# Substitutions in a nanobody designed against a NinB family protein

The target is a NinB family protein from Alcaligenaceae.

Target sequence: MQRYPLNHRTRQRAHRDIDAAPDGHLFMPPAEPTASDATKRKMWAMLGDIARQKLWPVNGTPRRLKDKQWKDIFTAALSQESLTAEGLYGGEVLLGEHTSGMSQRKMGDLIELMYAWGANNGVVWSEKIDVPEWVR

Starting nanobody (numbered sequentially, not by an antibody scheme): QVKLQESGGGLVQPGESLTLSCAVSVRLSEFNSVGWYRQAPGKQREMVASIISEIFTIYLDSVKGRFTVSRDNTKNTVKLQMNSLKPEDTAIYYCNARKTEGGRRERYWGQGTQVTVSS

The two are predicted to dock like this:
Amino acid sequence: MQRYPLNHRTRQRAHRDIDAAPDGHLFMPPAEPTASDATKRKMWAMLGDIARQKLWPVNGTPRRLKDKQWKDIFTAALSQESLTAEGLYGGEVLLGEHTSGMSQRKMGDLIELMYAWGANNGVVWSEKIDVPEWVR
Amino acid sequence: QVKLQESGGGLVQPGESLTLSCAVSVRLSEFNSVGWYRQAPGKQREMVASIISEIFTIYLDSVKGRFTVSRDNTKNTVKLQMNSLKPEDTAIYYCNARKTEGGRRERYWGQGTQVTVSS
Repeated sequence: MQRYPLNHRTRQRAHRDIDAAPDGHLFMPPAEPTASDATKRKMWAMLGDIARQKLWPVNGTPRRLKDKQWKDIFTAALSQESLTAEGLYGGEVLLGEHTSGMSQRKMGDLIELMYAWGANNGVVWSEKIDVPEWVR
Repeated sequence: QVKLQESGGGLVQPGESLTLSCAVSVRLSEFNSVGWYRQAPGKQREMVASIISEIFTIYLDSVKGRFTVSRDNTKNTVKLQMNSLKPEDTAIYYCNARKTEGGRRERYWGQGTQVTVSS
């Protein structure tokens, strides 16, 4: 099996190879890159900012949640899918998503969701002040 | 090179509608979010509407139910339908696109389009 990097010089070759391949061959689409350590640190810093500044209703009572619990809330919202399990003695337990293998794209989406939610909820971010948005 | 160009602003009376459009020079799928911000005189720029992950929409509370953001991936355009306009909606409206890569937030802005709702 010959492999070659996909770039602007090989893209036409890749099209020809696909067109020539007989039916029944496997196609392996490229894997999405995983989130960088810098992106993961940014995500956790933002979750920490939320955890320090906001309460969340738990069984109708506002409670302070930890950054990992806020992660579960935001990942569930982003997927638009609520994954719950029955508790050991009844009730429901929210099953959040792990972020250790999360793609760079998905973690970027999560970060933008936190920015947008924080803007509506008065969160002050600890990250460095960016240049004015209109300048870029 | 990413370019954003807004159109559709203007002067309207309260209760009227406007549609803003933003032409984007690259595929919208390159961004984590696209949307609209506004800045009224003497105020900070604020998010009006954002589309995150292509389908998840967030609105400023004061525009919910009146404004609708949408995107057309074929035409590379982002639109803001603004209904039931109020004098408080008077502002310069900016198209915005964002992506986060390597812990950095890359942001792209249009030049802005004026919306004026006269009393």

All structures and outcomes here come from computation, and none reflects a measured affinity.

## Trial 1: E106D

E106D in CDR3 leaves predicted binding about the same, and the parent sequence is retained. Neither acidic side chain holds a steady contact with the target, which probably explains why shortening it matters little.

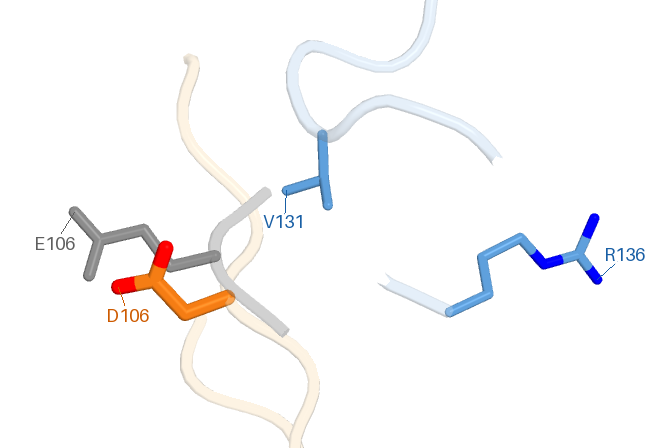
E106D with target V131 and R136, showing the old side chain in gray, the new one in orange and target residues in blue. The close-ups each come from a single predicted structure, whose polar contacts are dashed; the discussion ignores those that don't recur across predictions.

## Trial 2: S29Q and G103I

Combining S29Q in CDR1 with G103I in CDR3 gives a comparable predicted binder, and neither is kept. Position 29 hydrogen-bonds to target R105 through its backbone, with either side chain. I103 exchanges glycine's backbone hydrogen bond to target T39 for one to K42 and rests against A38, T39 and K42, but the added packing brings no net benefit in this pair.

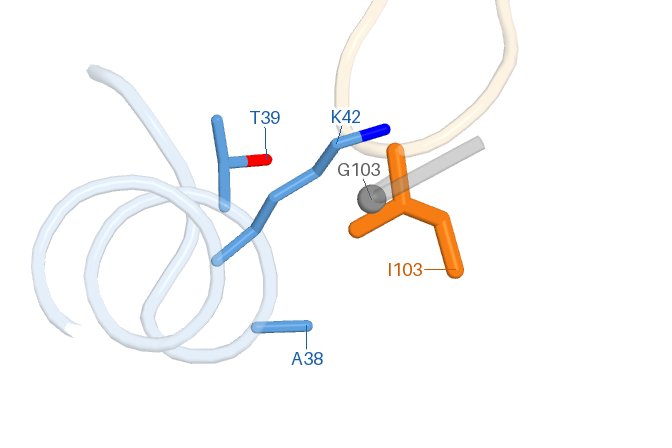
G103I beside target A38, T39 and K42.

## Trial 3: I52Y and E101Y

With I52Y in CDR2 and E101Y in CDR3, the nanobody is a far poorer predicted binder, so the parent sequence stands. Binder I52 lies against target D109, E112 and L113, whereas E101 only grazes target Q104. The variant cannot be placed reliably on the target. A bulky tyrosine may not fit where isoleucine meets the helix, although the two substitutions are not tested separately.

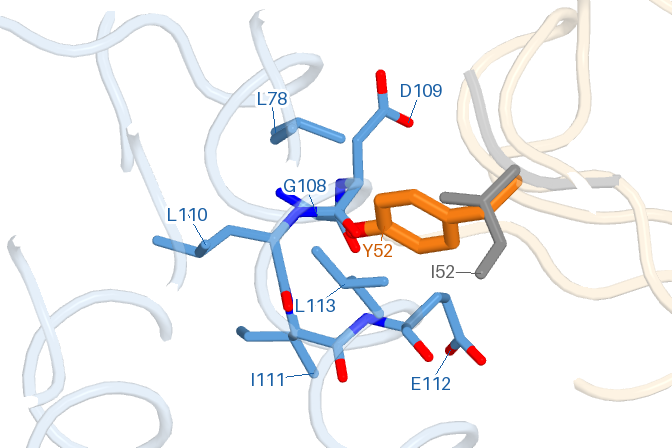
I52Y overlaid on the parent sequence's pose, with target residues including D109, E112 and L113.

## Trial 4: N32G

The CDR1 substitution N32G makes a poorer predicted binder and is discarded. Asparagine hydrogen-bonds to the backbone of target R105 and to D109, while fitting against G108, D109 and E112. The glycine variant yields no dependable model of the complex, suggesting that this side chain helps anchor CDR1 to the helix.

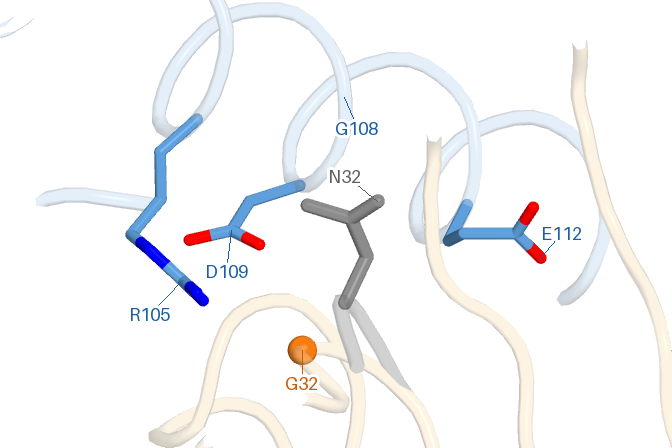
N32G overlaid on the parent sequence's pose, with target R105, G108, D109 and E112.

## Trial 5: F56R

F56R in CDR2 produces a better predicted binder, which becomes the parent sequence. Phenylalanine offers only packing against target L113. Arginine keeps that contact in this model, reaches target A77 and hydrogen-bonds to its backbone, while binder I55 gains contact with target L78. A long, flexible hydrogen-bond donor appears to suit this site.

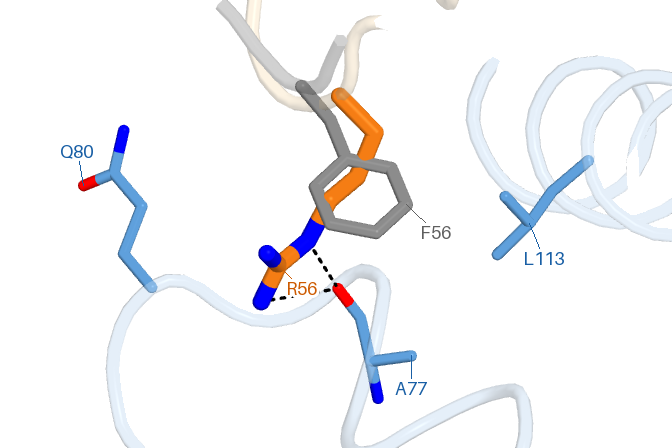
F56R with target A77, Q80 and L113.

## Trial 6: N32G and G103S

The variant carrying N32G in CDR1 and G103S in CDR3 is a much poorer predicted binder and is dropped. The hydrogen bonds and packing of N32 give way to faint contact with target R105 and D109, and S103 loses glycine's backbone hydrogen bond to target T39. Binder M47 also loses contact with target A116. The result agrees with trial 4, though the share due to G103S is unresolved.

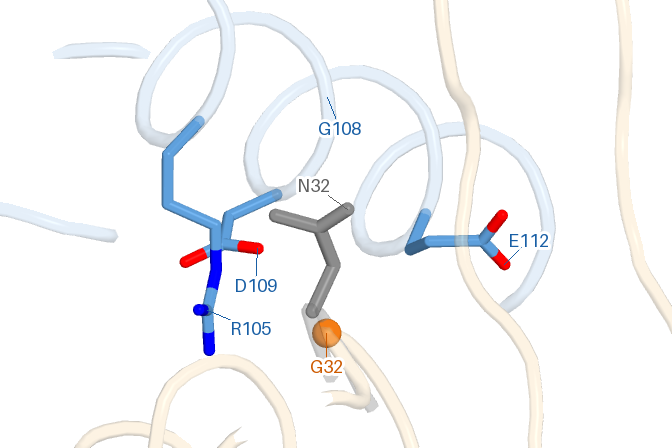
N32G beside target R105, G108, D109 and E112.

## Trial 7: R107Q

R107Q in CDR3 gives a better predicted binder and is carried forward. Arginine has no stable partner in the parent sequence, and in the starting model it lies near the similarly charged target R136. Glutamine hydrogen-bonds to the backbone of target D130, and binder S33 gains a hydrogen bond to target E112. Both the new bonds and the removal of positive charge may contribute.

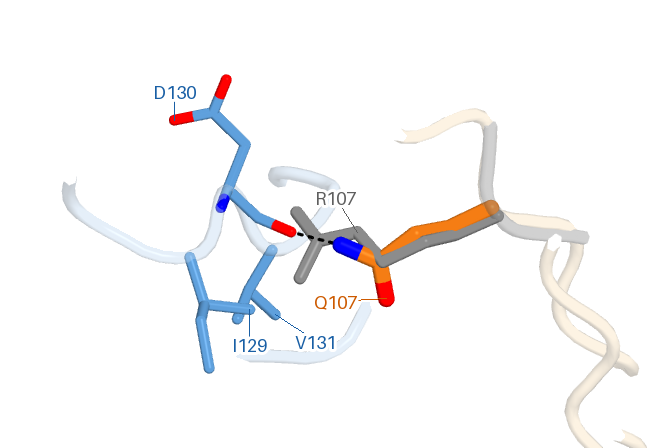
R107Q with target I129, D130 and V131.

## Trial 8: R56F

The CDR2 reversion R56F is a poorer predicted binder, so arginine stays. Phenylalanine settles against target L113, but its side chain cannot donate the hydrogen bond to the A77 backbone. This supports the interpretation of trial 5, now with Q107 present.

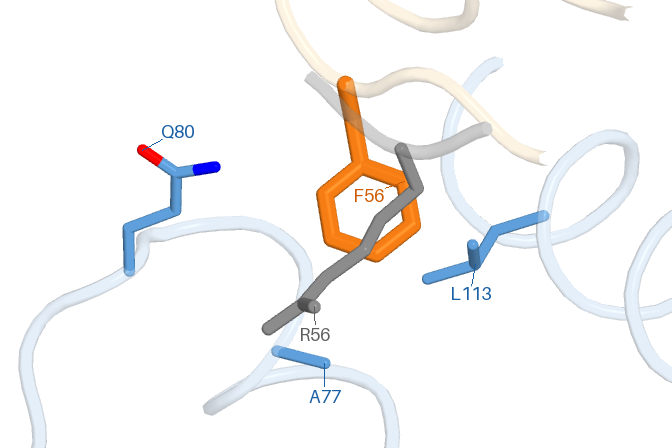
R56F beside target A77, Q80 and L113.

## Trial 9: G103S and R105S

Together, G103S and R105S in CDR3 make no appreciable difference to predicted binding and are not adopted. The backbone hydrogen bond at position 103 moves from target T39 to K42. Binder R105 forms a salt bridge with target E112 and leans on Y115, whereas serine simply hydrogen-bonds to E112. New packing by binder R98 on target Y115, and by binder T100 on target G108 and I111, may compensate.

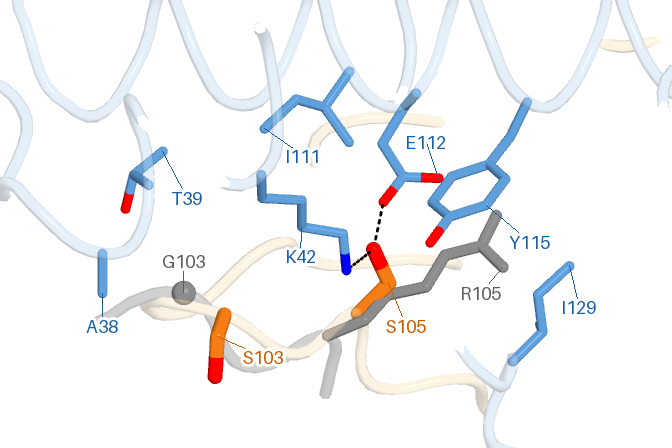
R105S and G103S with target residues including T39, K42, E112 and Y115.

## Trial 10: S53G and I55T

The CDR2 pair S53G and I55T yields a similar predicted binder, leaving the parent sequence in place. Glycine gives up serine's hydrogen bonds to target R105 and D109. Isoleucine contacts target L78 and Q80, while the smaller threonine only brushes Q80. These contacts may be dispensable, or partly replaced as binder R56 comes against Q80.

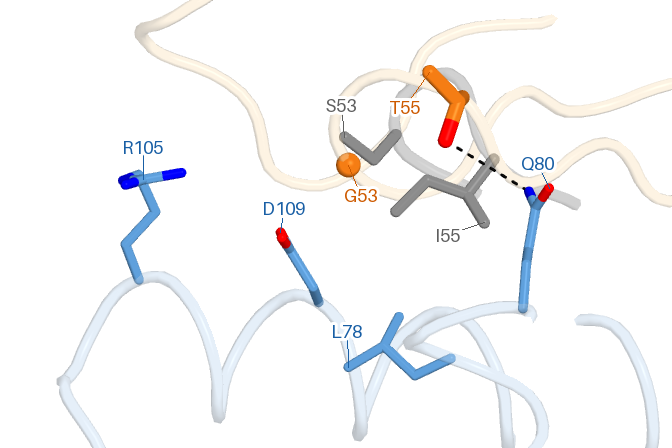
I55T and S53G with target L78, Q80, R105 and D109.

## Trial 11: R56Y

R56Y in CDR2 results in a poorer predicted binder and is not kept. Like phenylalanine, tyrosine rests on target L113 without bonding to the A77 backbone. Its hydroxyl can donate a hydrogen bond, so arginine's advantage probably also involves reach, flexibility or charge.

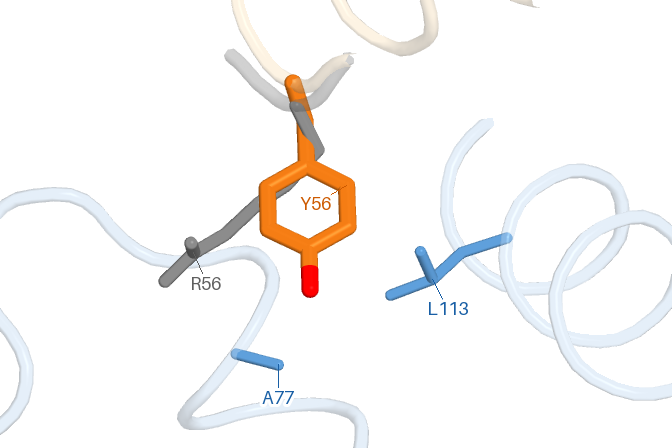
R56Y beside target A77 and L113.

## Trial 12: S53G

Alone, S53G in CDR2 makes neither a better nor a poorer predicted binder, and serine is retained. The hydrogen bonds to target R105 and D109 again disappear, leaving marginal contact with D109. They seem to contribute little, perhaps because water can satisfy the same polar groups.

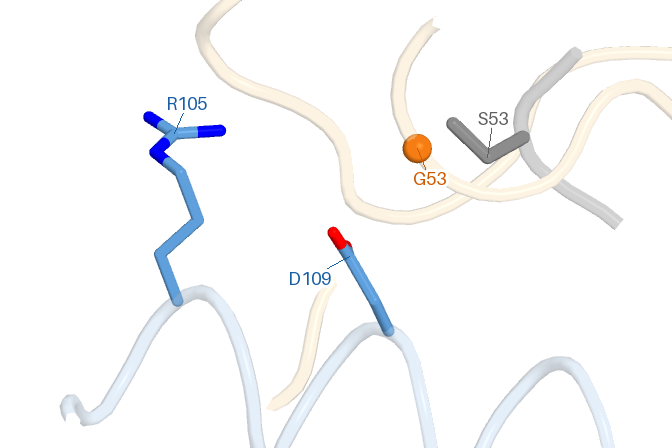
S53G with target R105 and D109.

## Trial 13: G102N and R105S

Introducing G102N and R105S in CDR3 creates a better predicted binder, and both enter the parent sequence. G102 only skims the target, whereas N102 makes a backbone hydrogen bond to target T39. S105 gives up arginine's salt bridge with target E112 and retains only light contacts. Meanwhile, binder R98 gains packing against target Y115, and binder T100 against target K42 and G108. The loop may seat more favorably as a whole, but neither substitution is tested alone, so the gain belongs to the pair.

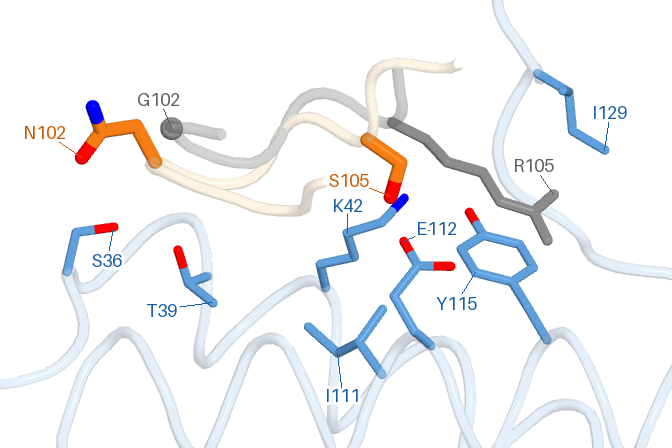
R105S and G102N with target residues including T39, K42, E112 and Y115.

## Trial 14: N32D

With N32D in CDR1, the design is a poorer predicted binder, and asparagine remains. Aspartate still fits against target G108 and E112 but loses the hydrogen bonds to D109 and the R105 backbone. Although similar in size, it lacks the amide donor and puts negative charge beside target D109 and E112, both plausible reasons for the decline.

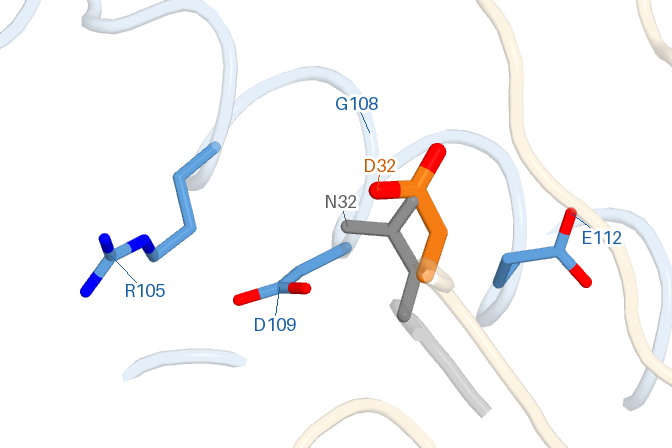
N32D with target R105, G108, D109 and E112.

## Trial 15: E101P and E106Y

Predicted binding is essentially unchanged by E101P and E106Y in CDR3, and neither is carried forward. Proline replaces glutamate's packing against target Q104 with a backbone hydrogen bond. Position 106, previously without a steady partner, scarcely reaches target D130. Changes elsewhere may cancel out: binder N102 gains a hydrogen bond to target S36, while binder Y59 loses its backbone bond to target N120.

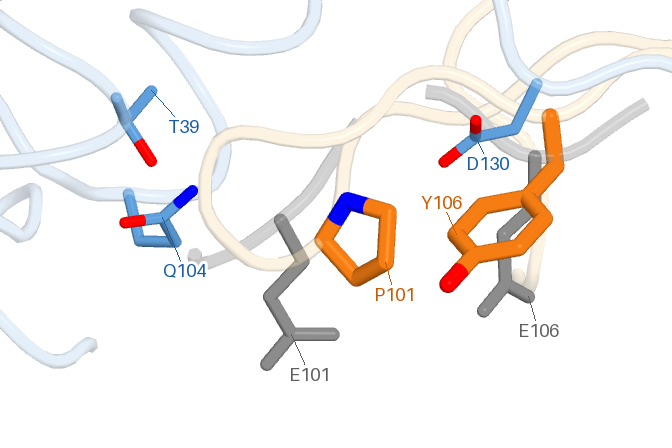
E101P and E106Y with target T39, Q104 and D130.

## Final design and target preferences

The best design carries F56R, G102N, R105S and R107Q. It is a far better predicted binder than the starting nanobody, and its interface is modelled with moderate confidence.

Final sequence: QVKLQESGGGLVQPGESLTLSCAVSVRLSEFNSVGWYRQAPGKQREMVASIISEIRTIYLDSVKGRFTVSRDNTKNTVKLQMNSLKPEDTAIYYCNARKTENGRSEQYWGQGTQVTVSS

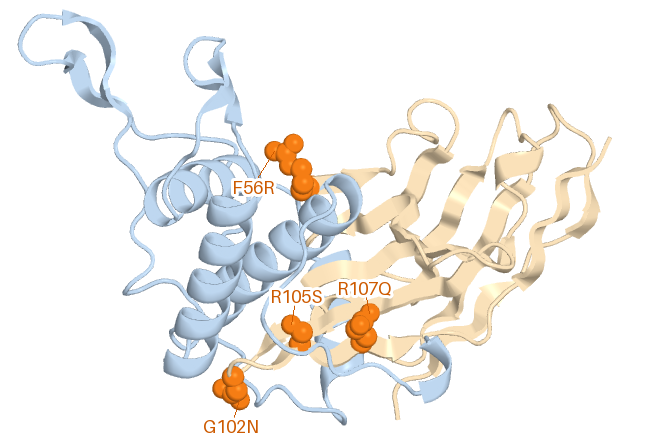
The final complex, with the target in pale blue, the binder in pale orange and side chains that differ from the start as orange spheres.

The modelled interface centers on the helical target surface from Q104 to N120. Here the predictions favor a neutral amide at binder position 32, able to donate hydrogen bonds beside acidic D109 and E112. They also support keeping aliphatic I52, although that evidence comes from a paired substitution. Binder M47, I58, R98 and T100 contact the same surface, and framework R45 and W109 meet target W134, but none of these is varied.

Around this center, the predictions favor arginine at binder position 56, reaching the target A77 backbone, and asparagine at 102 together with a small serine at 105. Neutral glutamine is preferred to arginine at 107, although its bond to target D130 does not persist in the final model. Binder positions 29, 53, 55 and 106 tolerate the substitutions tried. The predictions disfavor glycine or aspartate at 32, phenylalanine or tyrosine at 56, and the combination of tyrosines at 52 and 101.